# Designing a nanobody against MbtB

The target was phenyloxazoline synthase MbtB from Rhodococcus, possibly a single domain of it.

Target sequence: MSSAPSTVPTRDRIRADVADVLDVPVTEIDDDANLLDEGMDSVRVMALVERWRADGVQVDLVDLVGEPTLDAWFEVTAAR

Starting nanobody, numbered sequentially along the chain: QVQLVESGGGLVQAGDSLTLSCAASGRTFSLRRMGWFRQHPGKEREFVASISLRTGGTYYADSVKGRFTISRDDVKNMVYLQMNSLKPEDTAVYYCAATPKIRTLKKESQADYWGQGTQVTVSS

Backbone model:
Amino acid sequence: MSSAPSTVPTRDRIRADVADVLDVPVTEIDDDANLLDEGMDSVRVMALVERWRADGVQVDLVDLVGEPTLDAWFEVTAAR
Amino acid sequence: QVQLVESGGGLVQAGDSLTLSCAASGRTFSLRRMGWFRQHPGKEREFVASISLRTGGTYYADSVKGRFTISRDDVKNMVYLQMNSLKPEDTAVYYCAATPKIRTLKKESQADYWGQGTQVTVSS
């Protein structure tokens, strides 16, 4: 089976994707803010899971909602 | 433009309760989080509590957990700080703060709007 291209996301890519689903400027999201408190609902989290899985990232909904911050999501996605 | 006005400060005795109020006016529809900071004499402002205007999710400083409760009234654009079991070390000027950004509002630098402050004095 041929290998997929490297899909290790950058931290800036993760920030941009989160800002996109929340429809806010990326500069208005602190890395330690609880995203579920700010409008990140399960539909939006599932959209991110699907988007990142399409890029080859190994991630589940439960991983994201357990600690719903960019800081935690950088670790879950192995973002560099 | 948002204006914040605190009320409810005063002089109380140790063990008493007091409720502070913060009224927000102006372009309040964009606000995401409001909270309270306090400034002890000669010190920098420190975080007390914050609440999400979207979900009601809260944060508290360790020094006030279990004694203080932050709450909101979205209809009146009001945020309240219920302060129970007050101690002399709670004596400070209490400031209301707000942000339209996705912030925890646990740091002074995360606030975009500030009230003028209300004095709380707790005598022993």
């Amino acid at each position: 089976m041929s290998s997929a291209p490297s899909t290790v996301p950058t931290r800036d890519r993760i920030r941009a994707d989160v800002a996109d689903v929340l429809d806010v400027p990326v500069t208005e999201i602190d890395d330690d803010a609880n995203l579920l408190d700010e409008g990140m609902d399960s539909v939006r989290v599932m959209a991110l899971v699907e988007r990142w899985r399409a890029d080859g990232v190994q991630v589940d909904l439960v991983d994201l909602v357990g600690e719903p911050t960019l800081d935690a999501w950088f670790e879950v996605t192995a973002a560099r | 433009q948002v204006q914040l006005v605190e009320s409810g400060g005063g002089l109380v005795q140790a063990g008493d309760s007091l409720t502070l109020s913060c009224a927000a006016s102006g372009r309040t529809f964009s606000l995401r989080r409001m909270g309270w900071f306090r400034q002890h004499p000669g010190k920098e402002r420190e975080f007390v509590a914050s609440i999400s205007l979207r979900t009601g999710g809260t944060y508290y400083a360790d020094s006030v957990k279990g004694r203080f409760t932050i709450s909101r009234d979205d209809v009146k654009n009001m945020v309240y700080l219920q302060m129970n079991s007050l101690k002399p070390e709670d004596t400070a000027v209490y400031y209301c703060a707000a942000t339209p950004k996705i912030r925890t509002l646990k740091k002074e630098s995360q606030a975009d709007y500030w009230g003028q402050g209300t004095q709380v004095t707790v005598s022993s």

All structures and binding effects described here were inferred by computation, and none was measured.

Variant 1. Tyrosine in place of the nanobody's Arg32, in CDR1, was computed to be unfavorable. The arginine had formed a salt bridge with the target's Glu38 and a hydrogen bond to its backbone. With tyrosine, no reliable binding pose emerged, perhaps because a neutral ring cannot supply that charge pairing.

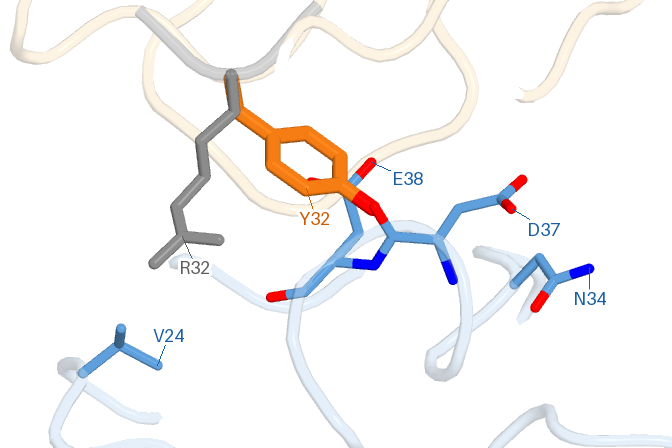
Tyrosine in place of Arg32, laid onto the earlier pose near the target's Asp37 and Glu38, with the old side chain gray, the new one orange and target residues blue. Here and below, any dashes link polar atoms that lie close in one sampled model; the text follows the consensus of the predictions, so the two can differ.

Variant 2. Methionine in place of Lys101 and arginine in place of Gln110, both in CDR3, were together computed to be unfavorable. Lys101 had rested against the target's Glu28, while Gln110 had hydrogen-bonded to the target's Asp30. Arginine might seem a natural partner for an aspartate, but the variant's placement was uncertain, and neither substitution could be singled out.

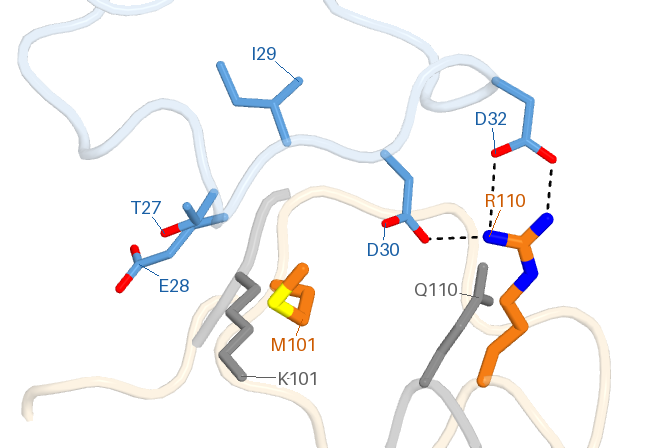
Methionine in place of Lys101 and arginine in place of Gln110, with the target's Glu28, Asp30 and Asp32.

Variant 3. Tyrosine in place of Arg32, valine in place of Thr55 in CDR2 and asparagine in place of Thr104 in CDR3 made a combination computed to be unfavorable. Thr55 had hydrogen-bonded to the side chain and backbone of the target's Asp37, and Thr104 had lain against the target's Asp32 and Ala33. No dependable pose remained. Since Tyr32 alone had done the same, this said little about the other two.

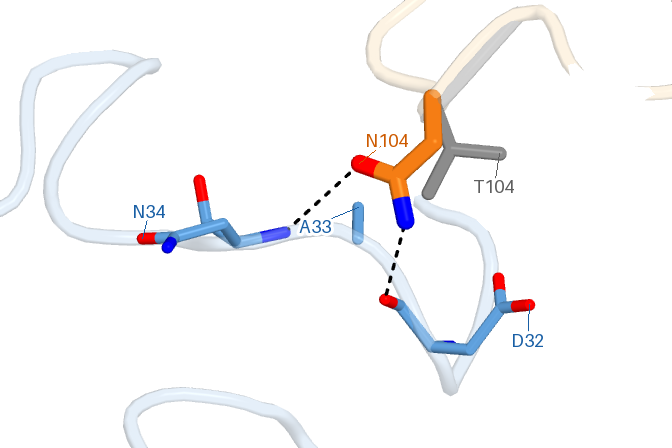
Asparagine in place of Thr104, beside the target's Asp32, Ala33 and Asn34.

Variant 4. On its own, methionine in place of Lys101 was computed to be unfavorable. The nanobody could no longer be placed with confidence. Methionine keeps a long, flexible chain but lacks lysine's charge, which may have helped near the target's Glu28 in this starting design.

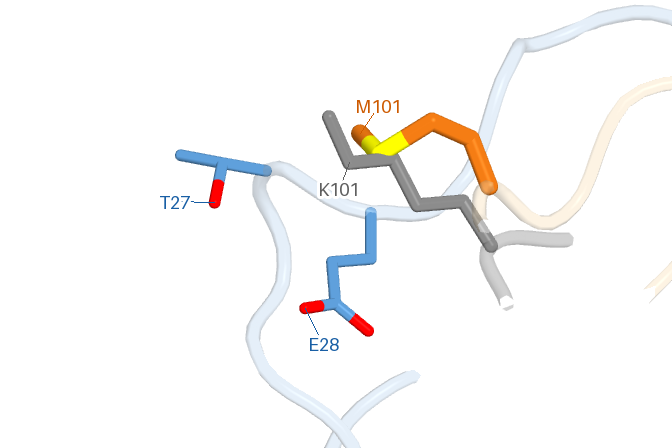
Methionine in place of Lys101, beside the target's Thr27 and Glu28.

Variant 5. Leucine in place of Arg32, paired with serine in place of Arg103 in CDR3, was computed to be unfavorable. The two arginines had formed salt bridges with the target's Glu38 and Asp30, respectively. Removing two positive charges from a face that meets so many acids plausibly explains why no clear pose was found.

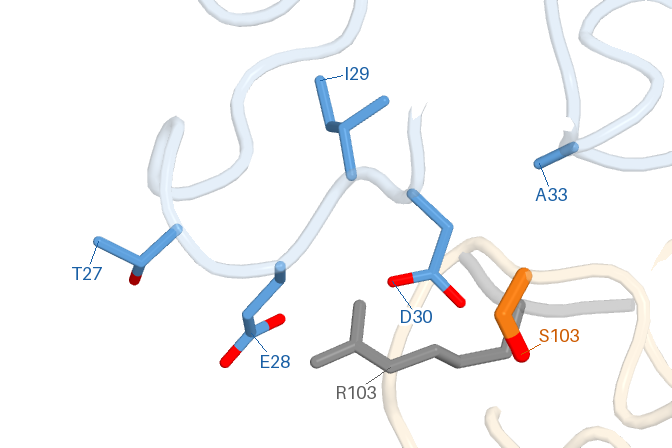
Serine in place of Arg103, near the target's Glu28, Ile29 and Asp30.

Variant 6. Tyrosine in place of Ser52, in CDR2, was computed to be unfavorable. The small serine had hydrogen-bonded to the backbone of the target's Asp37. Tyrosine also carries a hydroxyl, but at the far end of a bulky ring, and the unsettled pose suggested that it did not fit so close to the target's main chain.

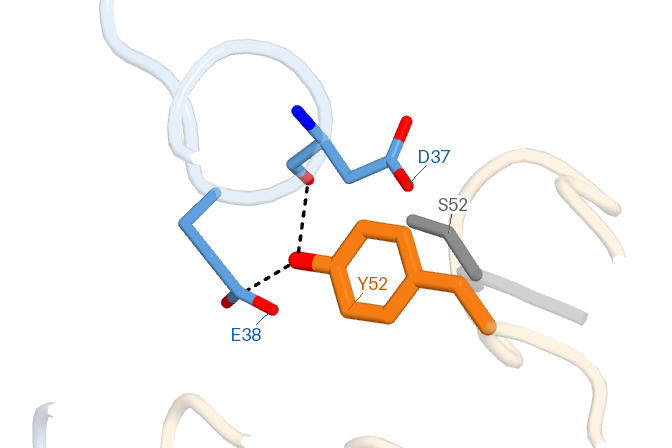
Tyrosine in place of Ser52, beside the target's Asp37 and Glu38.

Variant 7. Aspartate in place of Ser52 and glycine in place of Ile102, in CDR3, were jointly computed to be unfavorable. Ile102 had packed against the target's Ile29 and Glu38 while its backbone hydrogen-bonded to those of Glu28 and Asp30. Glycine removes that side chain and loosens the loop, and aspartate brings a negative charge toward the target's Asp37. Either could explain the lack of a reliable pose.

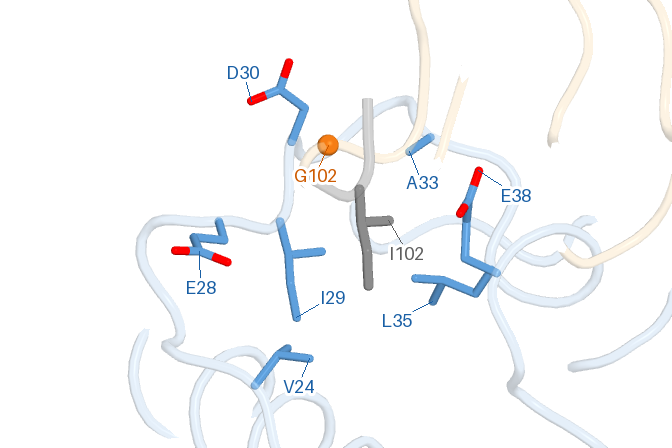
Glycine in place of Ile102, laid onto the earlier pose among the target's Val24, Ile29 and Glu38.

Variant 8. Alanine in place of Gly57, in CDR2, was computed to be strongly favorable. Glycine had only grazed the target's Asp37, whereas alanine packed against it. The added methyl group may have filled a small gap or steadied the loop. The gain came even though two salt bridges disappeared, from Arg32 to the target's Glu38 and from Arg33 to the target's Asp37. This variant replaced the starting design as the running best.

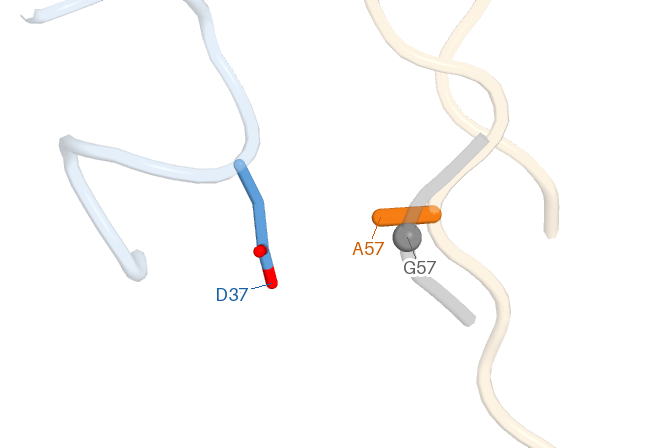
Alanine in place of Gly57, beside the target's Asp37.

Variant 9. Arginine in place of Thr55, together with valine in place of Ile102, was computed to be strongly unfavorable. Thr55 had sat against the target's Asp37 and bonded to its backbone, a spot where arginine may be too long. Valine can make the same backbone bonds as isoleucine but has one less carbon to offer the target's Ile29 and Glu38. The pose became uncertain, leaving both explanations open.

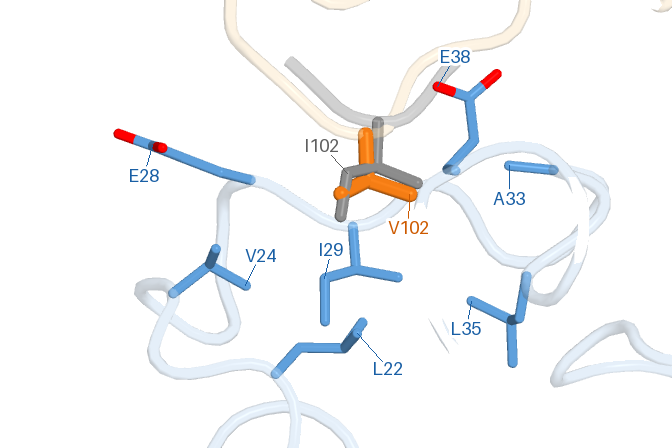
Valine in place of Ile102, among the target's Val24, Ile29 and Glu38.

Variant 10. Tryptophan in place of Tyr59 in CDR2 and alanine in place of Pro100 in CDR3 were computed to be strongly unfavorable as a pair. Tyr59 had brushed the target's Asn34 and Asp37, and Pro100 the target's Glu28. Neither replacement kept a steady contact, although Arg33 regained its salt bridge with the target's Asp37. These small changes did not explain so large a setback, though proline may have helped shape CDR3.

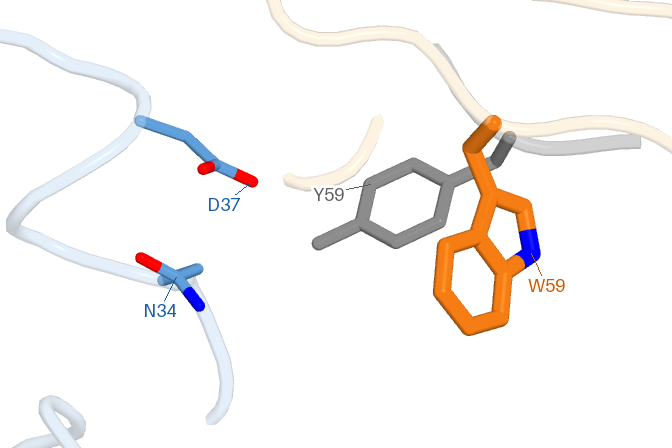
Tryptophan in place of Tyr59, near the target's Asn34 and Asp37.

Variant 11. With phenylalanine in place of Thr55 and lysine in place of Pro100, the design change was computed to be strongly unfavorable. No trustworthy pose emerged. Phenylalanine put a large ring where threonine had fitted against the target's Asp37, and lysine, though near the target's Glu28, removed proline's backbone constraint. Crowding or a looser loop could have been responsible.

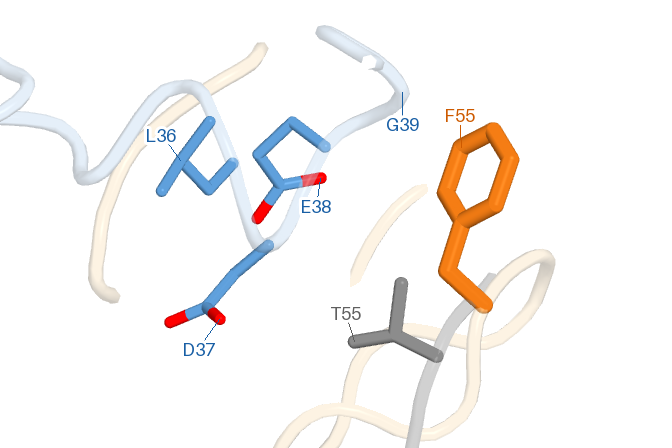
Phenylalanine in place of Thr55, near the target's Asp37, Glu38 and Gly39.

Variant 12. Asparagine in place of Thr104 and arginine in place of Lys107, both in CDR3, were computed to be favorable. In the running best, Thr104 had only skimmed the target's Asp32 and Ala33, and Lys107 had held no lasting contact. Asn104 hydrogen-bonded to the backbone of the target's Asp32 and Asn34, a task well suited to an amide, while Arg107 formed a salt bridge with that same Asp32. Either or both may have helped, and both joined Ala57 in the new running best.

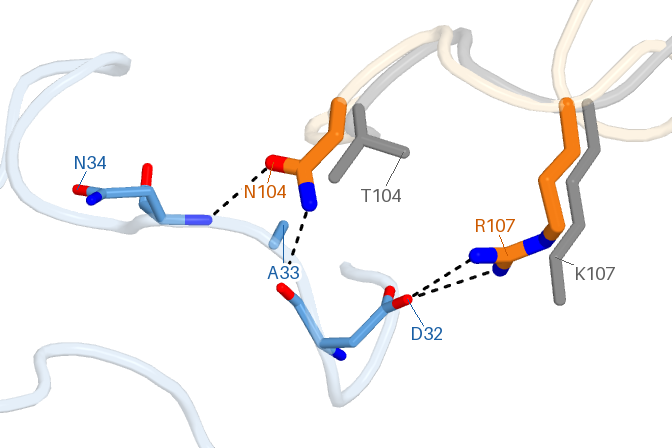
Asparagine in place of Thr104 and arginine in place of Lys107, with the target's Asp32, Ala33 and Asn34.

Variant 13. Methionine in place of Lys101, now on this running best, was computed to be about neutral. It packed against the target's Glu28 just as lysine had. Arg32 gained a salt bridge with that glutamate, while Gln110 lost its hydrogen bond to the target's Asp30. The contrast with variant 4 suggested that the need for lysine depended on the rest of the interface. The running best was unchanged.

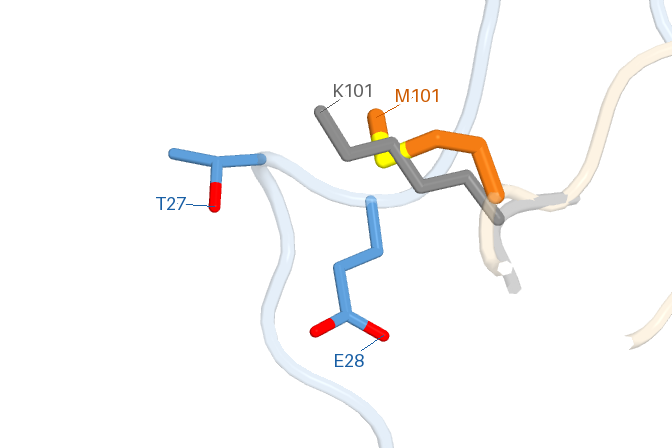
Methionine in place of Lys101, with the target's Thr27 and Glu28.

Variant 14. Asparagine in place of Tyr59, methionine in place of Lys101 and phenylalanine in place of Arg107 were together computed to be favorable. Asn59 preserved a hydrogen bond that Tyr59 had by then formed with the target's Asp37, and Met101 stayed against the target's Glu28. Phe107 gave up the salt bridge to the target's Asp32 and found no steady partner. Elsewhere, Arg54 in CDR2 gained hydrogen bonds to the backbone of the target's Leu22 and Glu38, and Arg32 paired with the target's Glu28. Ser52 and Gln110 lost their bonds to the target's Asp37 backbone and Asp30, respectively. The benefit may have come from this wider rearrangement, and all three substitutions entered the running best.

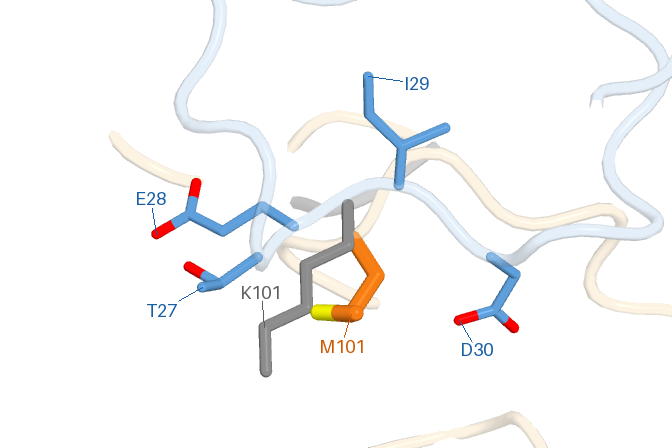
Methionine in place of Lys101, alongside the target's Thr27 through Asp30.

Variant 15. Valine in place of Asn59, combined with arginine in place of Gln110, was computed to be strongly unfavorable. Arg110 formed salt bridges with the target's Asp30 and Asp32, where glutamine had made only a glancing contact with Asp32. However, valine could not hydrogen-bond to the target's Asp37, and Arg54 lost both backbone bonds and its salt bridge with the target's Glu38. The losses around CDR2 apparently outweighed the new charge pairs.

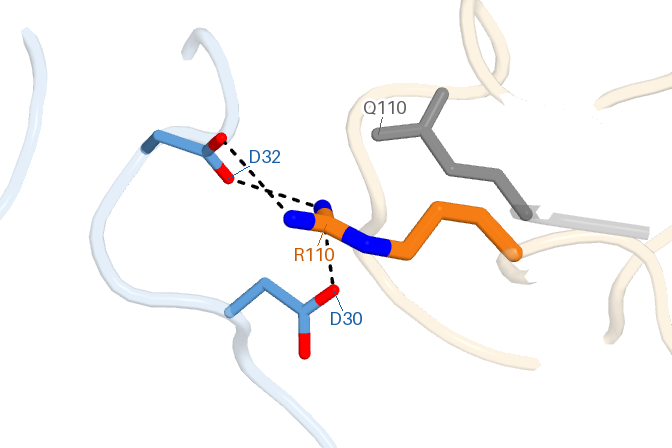
Arginine in place of Gln110, with the target's Asp30 and Asp32.

Variant 16. Isoleucine in place of Arg32 and arginine in place of Asn104 were computed to be strongly unfavorable. Arg32 had been lying against the target's Val24 and pairing with Glu28, and isoleucine could at most replace the nonpolar contact. Asn104 had fitted against the target's Ala33 while bonding to the backbone on either side, a fit that the longer arginine might not reproduce. The variant had no well-defined pose.

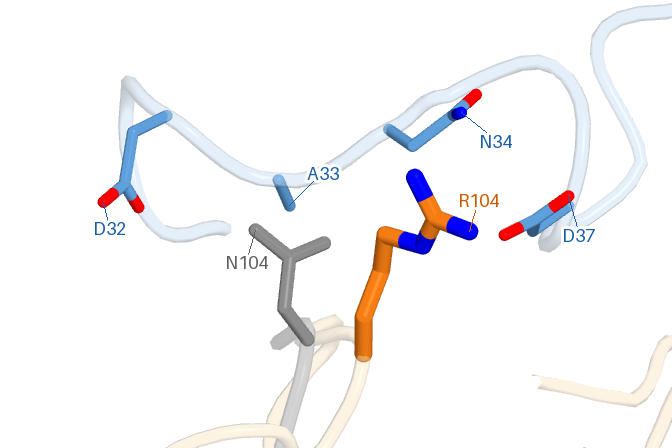
Arginine in place of Asn104, laid onto the earlier pose near the target's Asp32, Ala33 and Asn34.

Variant 17. Valine in place of Thr55 was computed to be roughly neutral. Similar to threonine in size and shape, it kept the packing against the target's Glu38 but lost the hydrogen bond to the backbone of the target's Asp37. Arg33 picked up a bond to that backbone, possibly compensating. Compact shape seemed to matter more here than the hydroxyl. The running best kept Thr55.

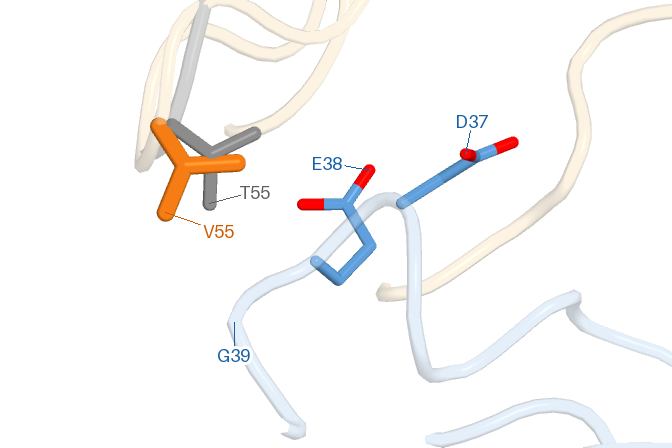
Valine in place of Thr55, beside the target's Asp37, Glu38 and Gly39.

Variant 18. Tyrosine in place of Arg32, valine in place of Thr55 and arginine in place of Gln110 were collectively computed to be strongly unfavorable. The pose was too uncertain to assign new contacts. As Val55 had been tolerated alone, suspicion fell on Arg110 or on the loss of Arg32's salt bridge with the target's Glu28.

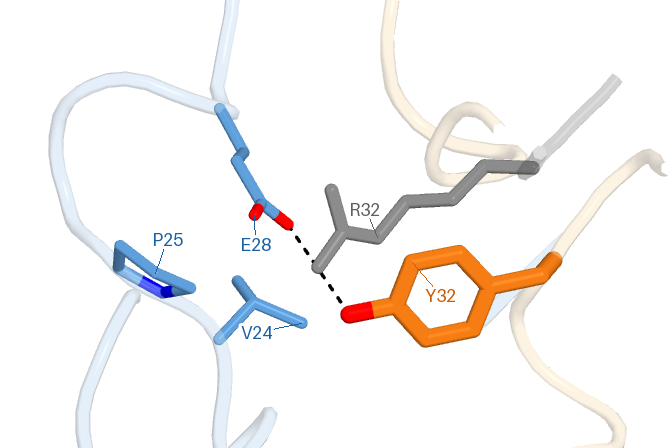
Tyrosine in place of Arg32, near the target's Val24, Pro25 and Glu28.

Variant 19. By itself, tyrosine in place of Arg32 was computed to be strongly unfavorable, again leaving no dependable pose. This substitution could therefore have been enough to account for the previous result. Arginine's acidic partner on the target had shifted from Glu38 to Glu28 since variant 1, yet tyrosine was a poor substitute in both settings, suggesting that the positive charge mattered.

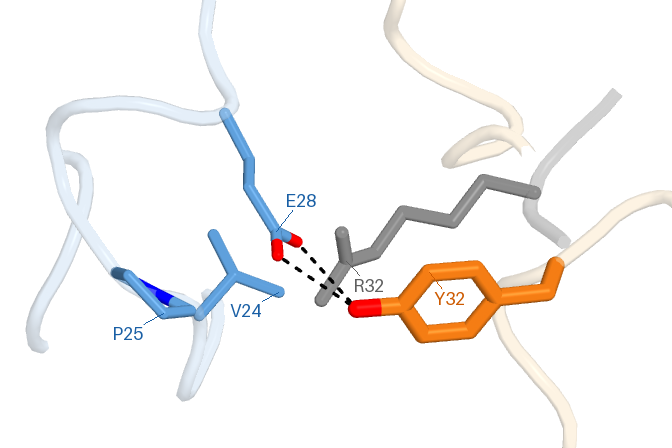
Tyrosine in place of Arg32, with the target's Val24, Pro25 and Glu28.

The best design overall was variant 14, carrying Ala57, Asn59, Met101, Asn104 and Phe107. It was computed to be far more favorable than the start, with a confidently predicted interface.

Final sequence: QVQLVESGGGLVQAGDSLTLSCAASGRTFSLRRMGWFRQHPGKEREFVASISLRTGATNYADSVKGRFTISRDDVKNMVYLQMNSLKPEDTAVYYCAATPMIRNLKFESQADYWGQGTQVTVSS

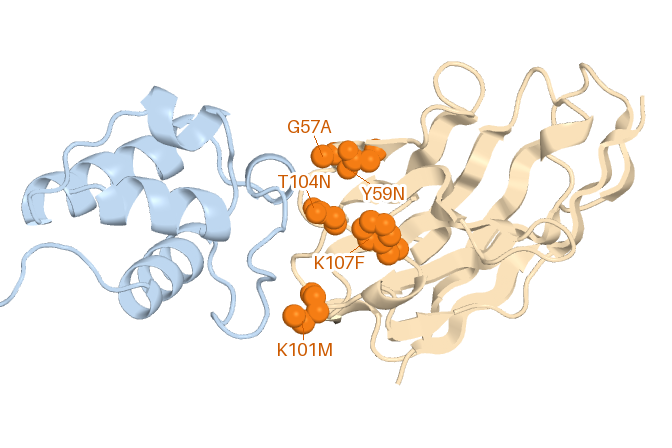
The final complex, with the target pale blue, the nanobody pale orange and side chains that differ from the start as orange spheres.

The predictions favored a binder that met this acidic surface with well-placed arginines. Arg32 paired with the target's Glu28, Arg33 and Arg54 with its Glu38, and Arg103 with its Asp30. Every variant that replaced Arg32 fared worse. Extra charge was no guarantee, however, since arginine at 55, 104 or 110 appeared only in unfavorable combinations, and the salt bridge from 107 could be given up.

Around the target's Asp37 and Glu38, the predictions favored compact CDR2 residues: serine at 52, threonine or valine at 55, a hydrogen-bonding side chain such as asparagine at 59, and alanine at 57, the only substitution to bring a gain alone. In CDR3, they favored keeping Ile102 against the target's Val24, Ile29 and Glu38, with Asn104 reaching the target's backbone and, once the other gains were in place, either lysine or methionine at 101. They argued against neutral replacements for Arg32 and a bulky ring at 52. More tentatively, because these changes were only tested in combination, they also discouraged large residues at 55, shrinking Ile102 and replacing Pro100.